How do you get a small protein to hold on to the side of a β-sheet? Our site, on the flagellar brake protein YcgR from Peribacillus, is built almost entirely of strands, and its chemistry is mixed. A tryptophan and a tyrosine share the surface with acids, arginines and a histidine, so a binder has to accommodate both greasy rings and groups that are quite comfortable in water.

Here is the target: MMQLLLPEAETFVKIQRRQYMRLDVTLDTAIHPEHSEFTPLRALTEDISAGGASIRLLKGTNIQSVSQLYLWMELTLKSGEIHYLRLKSKVIRVTEKKHGNMLLHVQFLEPAKNDVKILMRFIFEKQADLKKKGLYV

And here is our starting design, a minibinder of 69 residues: EEEKRVLEVIEEVKAEKGRPRKVVVFPLDEDMVAVFFRARGRPRFFFFKKSAIEIFRKNGIEVEERKPQ

The two are predicted to dock like this:
Amino acid sequence: MMQLLLPEAETFVKIQRRQYMRLDVTLDTAIHPEHSEFTPLRALTEDISAGGASIRLLKGTNIQSVSQLYLWMELTLKSGEIHYLRLKSKVIRVTEKKHGNMLLHVQFLEPAKNDVKILMRFIFEKQADLKKKGLYV
Amino acid sequence: EEEKRVLEVIEEVKAEKGRPRKVVVFPLDEDMVAVFFRARGRPRFFFFKKSAIEIFRKNGIEVEERKPQ
Repeated sequence: MMQLLLPEAETFVKIQRRQYMRLDVTLDTAIHPEHSEFTPLRALTEDISAGGASIRLLKGTNIQSVSQLYLWMELTLKSGEIHYLRLKSKVIRVTEKKHGNMLLHVQFLEPAKNDVKILMRFIFEKQADLKKKGLYV
Repeated sequence: EEEKRVLEVIEEVKAEKGRPRKVVVFPLDEDMVAVFFRARGRPRFFFFKKSAIEIFRKNGIEVEERKPQ
């Protein structure tokens, strides 16, 4: 009777490989510094997980001098609940793309347990939507 | 100046998602707020001075102020 809960085996495998499953999704996000090192900016995600994210940055965005920042996201769950997350994050690396655009890779630092829970629910719900043909009981 | 910027952003959101009825506002620091527009589809996010809160209200937009976490 646990049909709508996380599949235990699938969840376990994904957690062990990367600690958290990654979802390729474009979400509006906002980035601001801890100590005013840069002007807060809006961006789009390339992907998210419960432990981190990749963020699309335009050429000339100057955040490579900081090791930590805050990431904001709005997540809407299938129930209609809307959650706003502020995630303290460590900058892991910045990857340069063609045309000078960049990807900012961050790892969430000590995220609140409720935030991790919401991220996991959002990701599983979006993946379930991709697989929902004939598998939903 | 902030009023002009707020109105421009409202028009930008309106053109994309329909007129916004509500914003959710989080404090960033002493002077600034983070603003999420409640519109159809993907949320839109902007930074404004705190004075924008009253400008949103004057333009018929409900403001839900929240505490940072």

Structures and binding changes alike come from computer prediction, not from the lab. We compare each candidate with the best design so far, which I call the template, and only a candidate that beats it passes its edits on. Edits are always in the binder.

## Candidate 1: Phe45 to His

We begin in the binder's third strand with Phe45 to His, and predicted binding is weaker. Histidine is smaller and more polar than phenylalanine, but neither design can be placed reliably on the target, so I have no contacts to explain the result. The starting design remains the template.

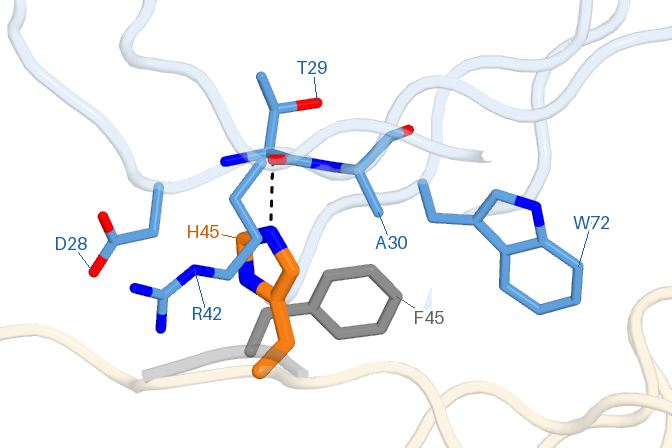
Phe45 to His, with the old side chain in gray, the new one in orange, and target Asp28, Thr29, Ala30, Arg42 and Trp72 in blue. Throughout, dashed lines are the polar contacts of just the one model drawn; the discussion ignores those that don't recur across predictions.

## Candidate 2: Arg44 to Gln

Next door, Arg44 to Gln leaves predicted binding about the same. The edit removes a positive charge while keeping a polar side chain. The binder's position is uncertain before and after, and we leave the template alone.

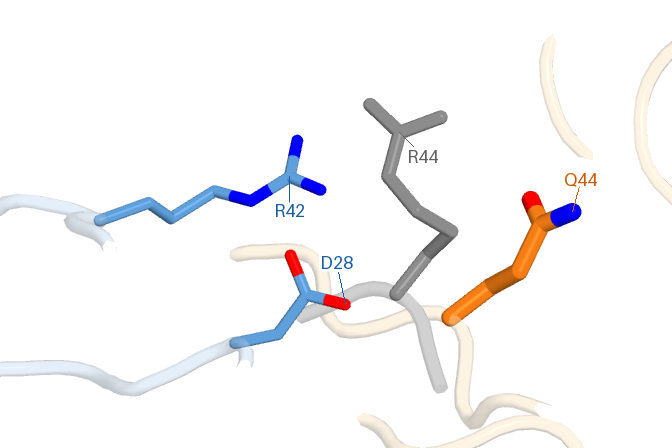
Arg44 to Gln, shown with target Asp28 and Arg42.

## Candidate 3: Ala34 to Met

In the second strand, Ala34 to Met comes out ahead in the prediction. Now we have a credible complex to look at, in which the methionine rests against target Ala30 and Trp72. Its long, flexible, nonpolar side chain plausibly reaches a surface that alanine's methyl group cannot. Met34 joins the template.

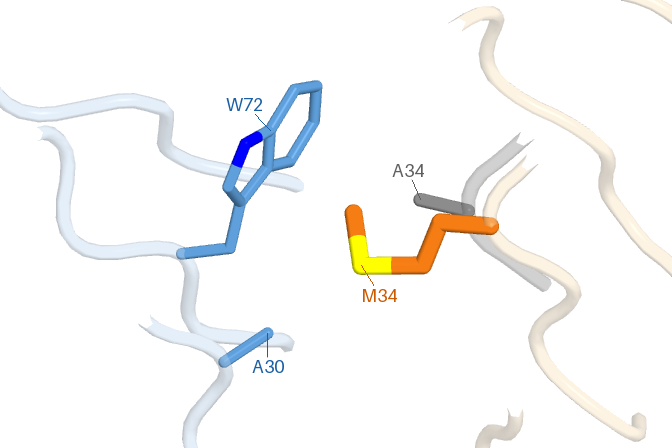
Ala34 to Met, shown with target Ala30 and Trp72.

## Candidate 4: Met34 to Glu

At the same position, Met34 to Glu makes the design far less likely to bind, by the model. Where methionine covers target Ala30 and Trp72, glutamate gives no dependable placement at all. The two are similar in length, so I infer that reach is not enough and that this patch is a poor place to bury a charge. We keep Met34.

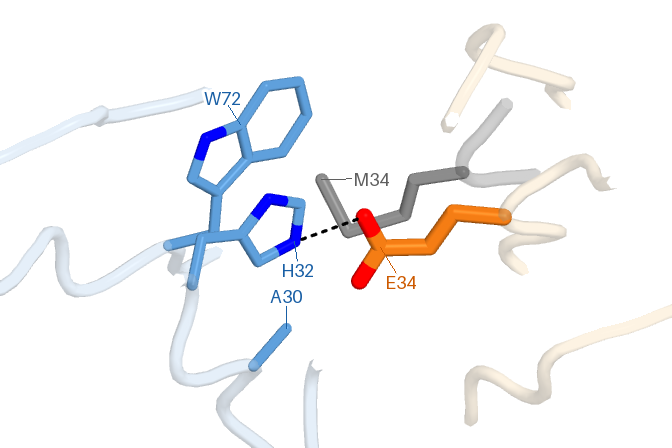
Met34 to Glu, with target Ala30, His32 and Trp72.

## Candidate 5: Phe46 to Asp

Back in the third strand we try Phe46 to Asp, and predicted binding is much stronger. Phenylalanine simply lies against target Arg42; aspartate keeps that contact and adds a salt bridge, a likely source of the gain. Elsewhere, binder Leu28 and Gln69 reach target Trp72, while binder Phe47 leaves target Arg42. Asp46 goes forward alongside Met34.

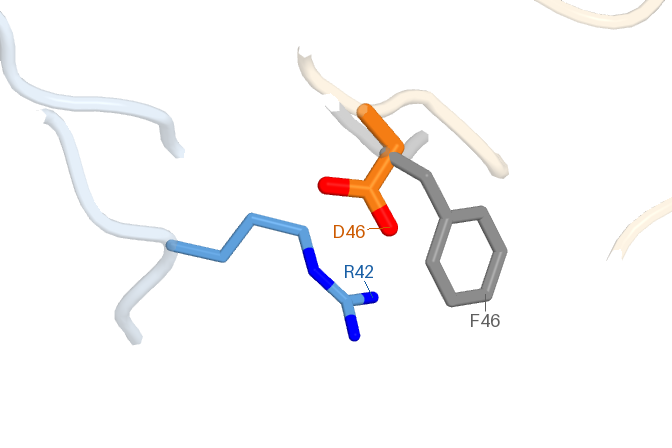
Phe46 to Asp, shown with target Arg42.

## Candidate 6: Phe45 to Leu, Asp46 to Asn, Gln69 to Val

Here Phe45 to Leu and Asp46 to Asn in the third strand arrive with Gln69 to Val at the binder's tail. Together they come out ahead in the prediction.

Leu45 keeps phenylalanine's contacts with target Asp28, Thr29 and Ala30, reaches target Arg42, and hydrogen-bonds through its backbone to target Asp28. Asn46 trades the salt bridge with target Arg42 for a hydrogen bond. Val69 still touches target Arg86, but gives up glutamine's hydrogen bonds and its contact with target Trp72. Farther away, hydrogen bonds form from the backbone of binder Leu28 to target His32, and from binder Arg38 to target Thr76. We cannot credit any single edit, and all three enter the template.

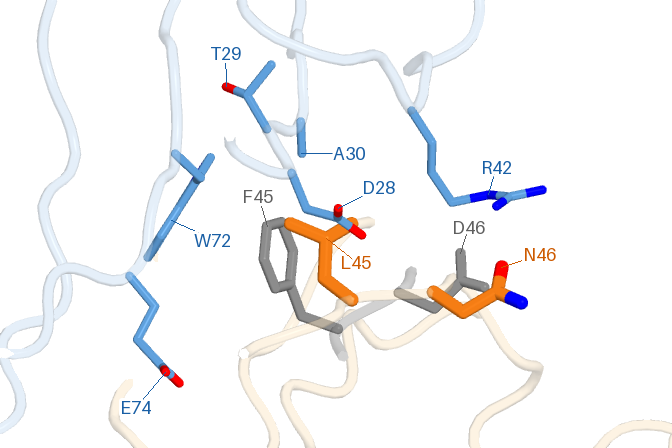
Phe45 to Leu and Asp46 to Asn, with target Asp28, Thr29, Ala30, Arg42, Trp72 and Glu74.

## Candidate 7: Arg42 to Pro

The binder has an Arg42 of its own, in the third strand, and with Arg42 to Pro, predicted binding is weaker. Arginine forms a salt bridge with target Asp28, whereas proline makes no lasting contact. The lost charge pair may be the cost, though proline also tends to distort strands. The arginine stays.

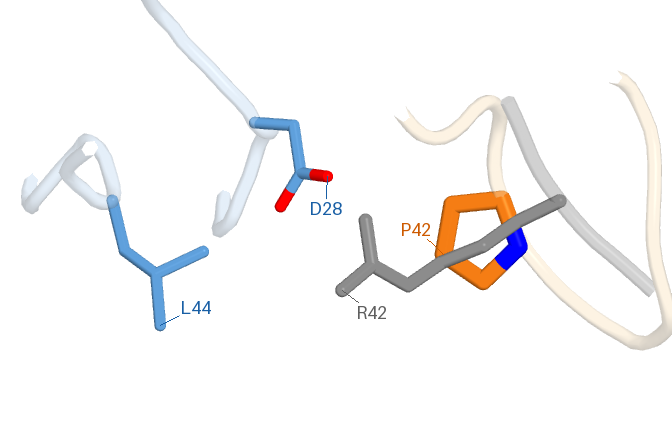
Binder Arg42 to Pro, with target Asp28 and Leu44.

## Candidate 8: Phe36 to Tyr

Phe36 to Tyr adds a hydroxyl to a ring in the second strand, and the candidate falls far behind in the prediction. Phenylalanine sits against target Glu74 and Tyr84; tyrosine touches these plus target Trp72 and Met73. Meanwhile, hydrogen bonds to target His32, Thr76 and Asp28 disappear elsewhere. Perhaps making room for the hydroxyl shifts the binder. Touching more residues need not mean a better fit, and we keep Phe36.

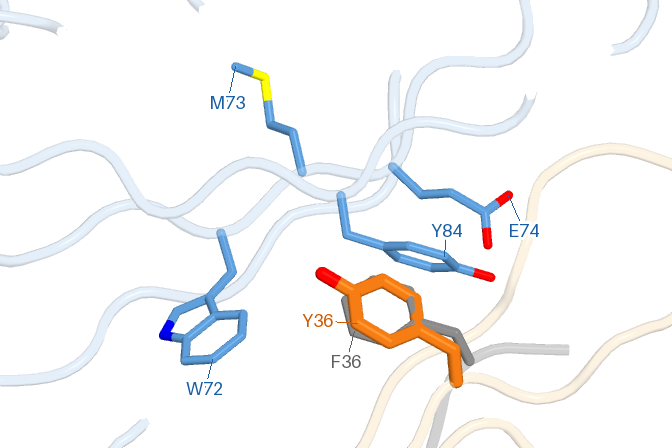
Phe36 to Tyr, with target Trp72, Met73, Glu74 and Tyr84.

## Candidate 9: Val24 to Asn

Over in the first strand, Val24 to Asn is about as likely to bind as the template, by the model. Both side chains touch target Tyr84, and asparagine adds a hydrogen bond to it. That bond may only repay the cost of taking the amide out of water. Val24 stays.

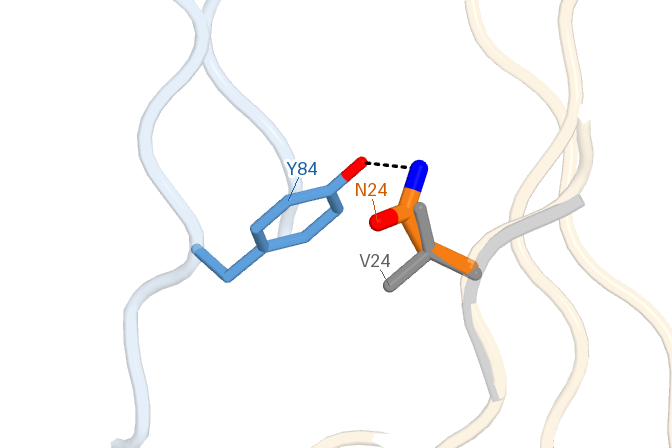
Val24 to Asn, shown with target Tyr84.

## Candidate 10: Phe36 to Leu

With Phe36 to Leu, predicted binding is much weaker. We lose the ring that meets target Glu74 and Tyr84, and the binder no longer has a well-defined position. Leucine is hydrophobic too, so, taking this together with the tyrosine result, I suspect the spot suits a flat ring with no polar tip. The template is unchanged.

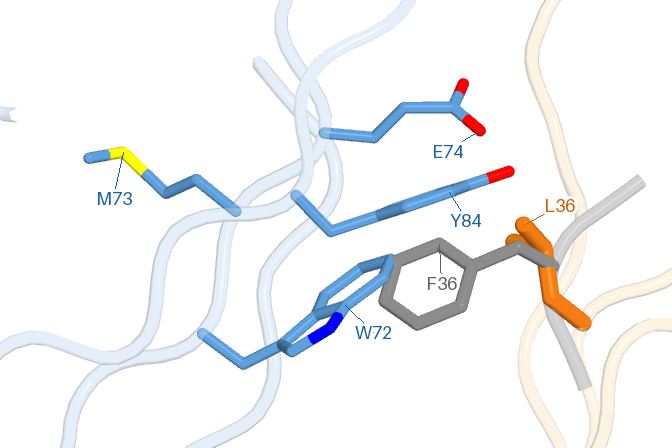
Phe36 to Leu, with target Trp72, Met73, Glu74 and Tyr84.

## Candidate 11: Val24 to Phe

Val24 to Phe comes out far behind in the prediction. Like valine, the ring contacts target Tyr84, but the rest of the interface rearranges: binder Leu28 leaves target His32 and Pro40 for Trp72, and binder Arg38 loses target Thr76. Since the compact asparagine is tolerated here, bulk seems the likely problem. We stay with valine.

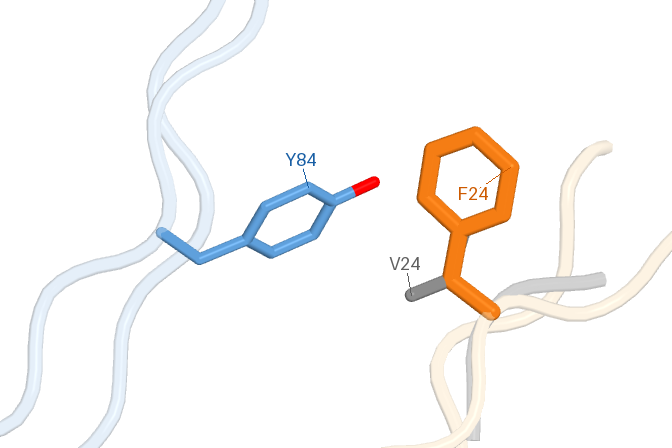
Val24 to Phe, shown with target Tyr84.

## Candidate 12: Phe47 to Arg

In the third strand, Phe47 to Arg makes binding far less likely, by the model. The phenylalanine nestles among target Ala30, Pro40, Leu41 and Arg42; with arginine, no trustworthy complex emerges. We are probably paying twice, by removing nonpolar packing and by bringing a positive charge near the target's own arginine. Phe47 remains.

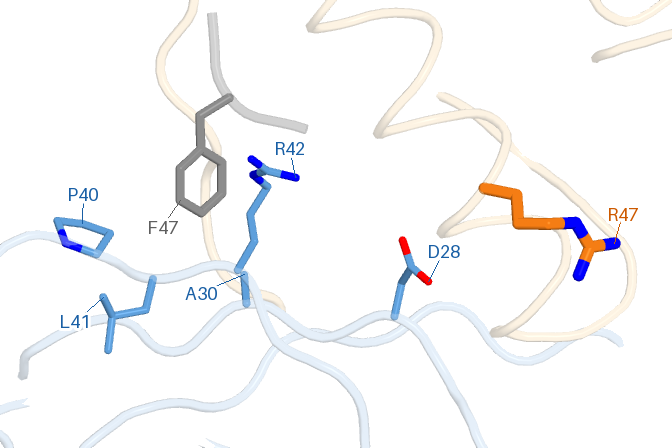
Phe47 to Arg, with the variant laid onto the template's pose and target Asp28, Ala30, Pro40, Leu41 and Arg42 drawn.

## Candidate 13: Phe26 to Asp

Now take Phe26 to Asp, in the first strand: predicted binding is much weaker. The original ring lies against target Trp72 and Tyr84, and without it the binder's placement becomes uncertain. Notice that the same substitution helps at position 46, where the partner is an arginine. Here the partners are aromatic, and presumably offer a small carboxylate little in return for its water. We keep Phe26.

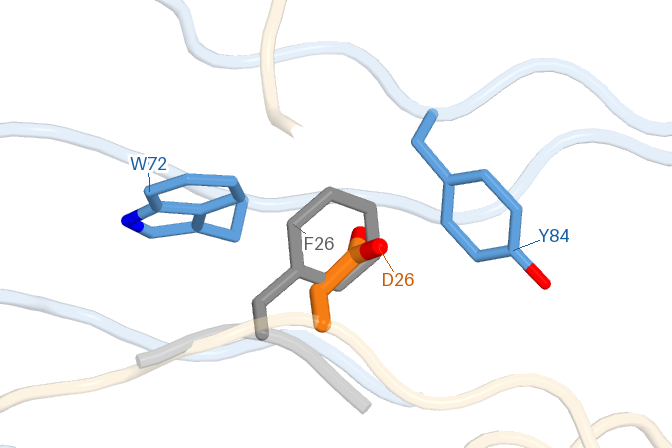
Phe26 to Asp, shown with target Trp72 and Tyr84.

## Candidate 14: Met34 to Trp, Leu45 to Pro, Val69 to Gln

This candidate combines Met34 to Trp, Leu45 to Pro and Val69 to Gln, and it lands far behind in the prediction. Trp34 keeps methionine's contact with target Trp72 and spreads onto target Ala30, His32 and Pro40. Pro45, having no backbone NH, loses leucine's hydrogen bond to target Asp28. Gln69 only grazes target Tyr84, Arg86 and Asp115, and binder Arg38 loses its bonds to target Glu74 and Thr76. Crowding or a distorted strand could each be responsible, but we cannot separate the edits, and none is kept.

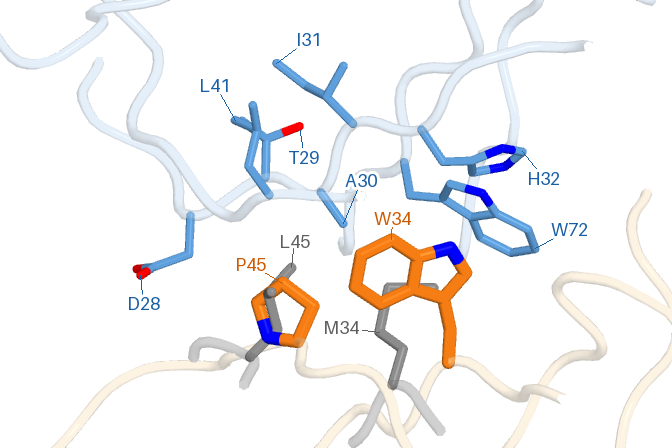
Leu45 to Pro and Met34 to Trp, with target residues including Asp28, Ala30, His32 and Trp72.

## Candidate 15: Asp29 to Leu

Asp29 to Leu, in the first strand, gives much weaker predicted binding. Aspartate hydrogen-bonds to target His32, while leucine merely brushes target Glu34 and His35. Its binder neighbor Leu28 also loses contacts with target His32 and Pro40. The cause could be the missing hydrogen bond, or a bulky, greasy group in polar surroundings. The template keeps Asp29.

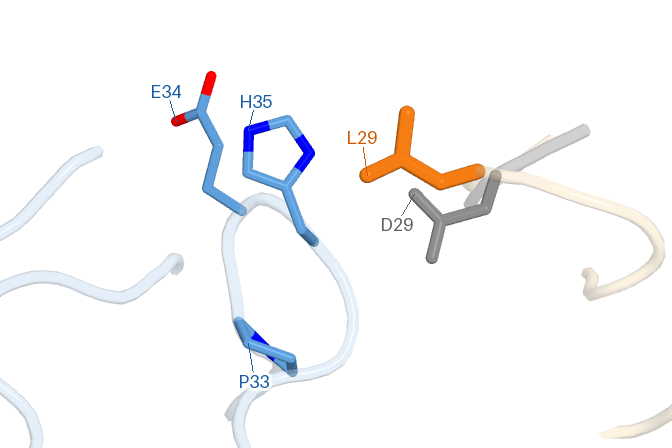
Asp29 to Leu, with the old binder laid onto the new pose and target Pro33, Glu34 and His35 drawn.

## Candidate 16: Arg66 to Met

In the loop near the binder's end, Arg66 to Met is less likely to bind, by the model. Arginine leans on target Tyr84, and methionine finds no stable partner. A flat, positive guanidinium group can pair well with an aromatic ring, which may explain the preference, although contacts also shift at binder Leu28 and Arg38. Arg66 stays.

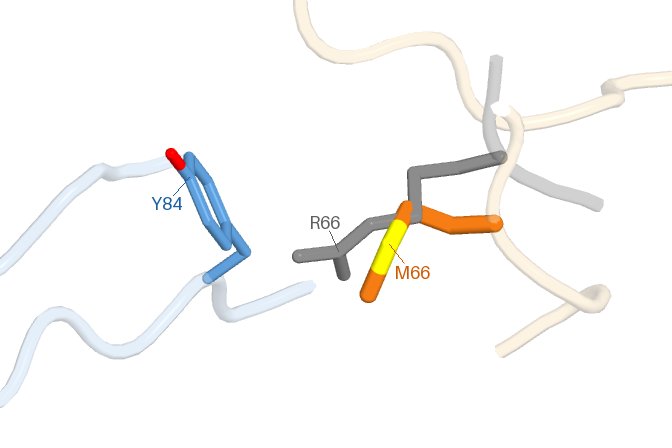
Arg66 to Met, shown with target Tyr84.

## Candidate 17: Asp29 to Gly

Asp29 to Gly comes out roughly level in the prediction. The side-chain hydrogen bond to target His32 goes, as do the backbone bonds from binder Leu28 and Leu45, while new packing on target Ala30 and Trp72 may compensate. So those bonds look dispensable here, and leucine's trouble at position 29 more likely comes from its own greasy bulk. A tie leaves the template as it is.

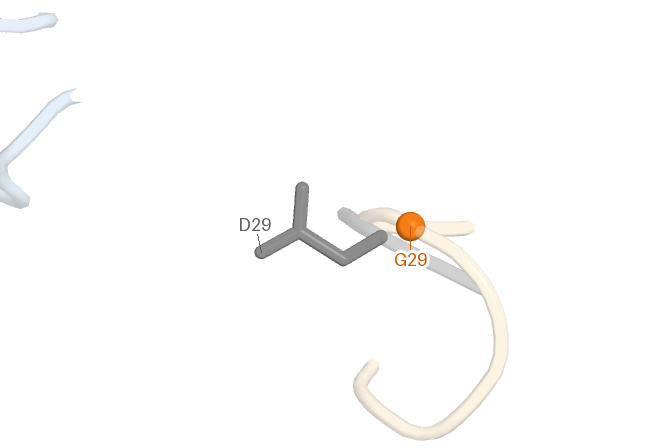
Asp29 to Gly, with the old binder laid onto the new pose and no target residue close enough to draw.

## Candidate 18: Val69 to His

At the tail, Val69 to His makes predicted binding much weaker. Histidine keeps valine's contact with target Arg86, adds target Trp72, and hydrogen-bonds to the backbone of target Tyr84. Elsewhere, hydrogen bonds to target His32, Thr76 and Asp28 are lost. The tail may draw the binder into a poorer arrangement, but the contacts do not settle why the drop is so large. Val69 stays.

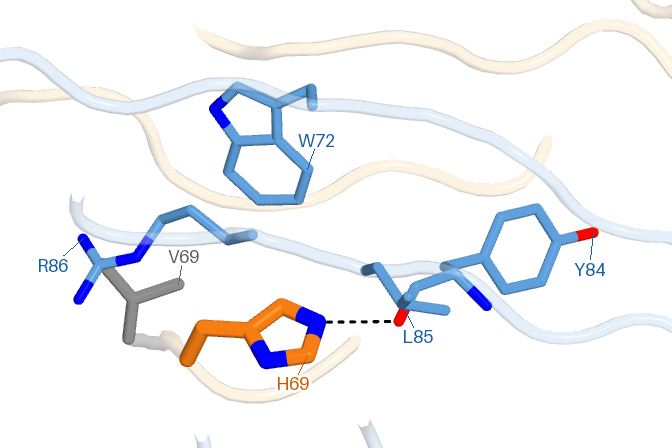
Val69 to His, with the old binder laid onto the new pose and target Trp72, Tyr84, Leu85 and Arg86 drawn.

## What this target asks of a binder

The best design overall is candidate 6, which differs from the start by Met34, Leu45, Asn46 and Val69. Its predicted binding is much stronger than the start's, and its interface is modelled with confidence.

Here is its sequence: EEEKRVLEVIEEVKAEKGRPRKVVVFPLDEDMVMVFFRARGRPRLNFFKKSAIEIFRKNGIEVEERKPV

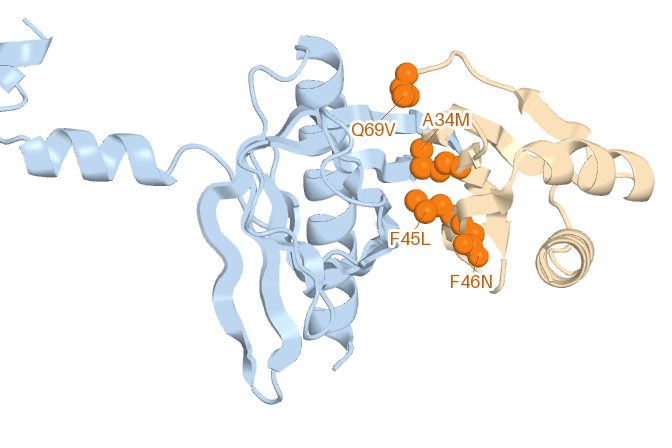
The whole final complex, with the target in pale blue, the binder in pale orange, and side chains that differ from the start as orange spheres.

So what do the predictions favor? First, a nonpolar center spread across the binder's strands. Binder Phe26, Met34 and Phe36 together cover target Trp72 and Tyr84, while binder Leu45 and Phe47 cover the region around target Ala30. Position 36 is particular, preferring phenylalanine to both tyrosine and leucine.

Around that center, they favor matched polar partners: aspartate or asparagine at binder position 46 for target Arg42, and arginines at binder positions 42 and 66 for target Asp28 and Tyr84, respectively. Binder Arg38 pairs with target Glu74 and Thr76, though no edit tests it directly. Compact side chains suit the remaining binder positions: valine or asparagine at 24, aspartate or glycine at 29, and valine over histidine at 69.

Finally, the predictions argue against charge in the nonpolar center at binder positions 26, 34 and 47, against bulky hydrophobic groups at 24 and 29, and, more tentatively, against proline in the third strand.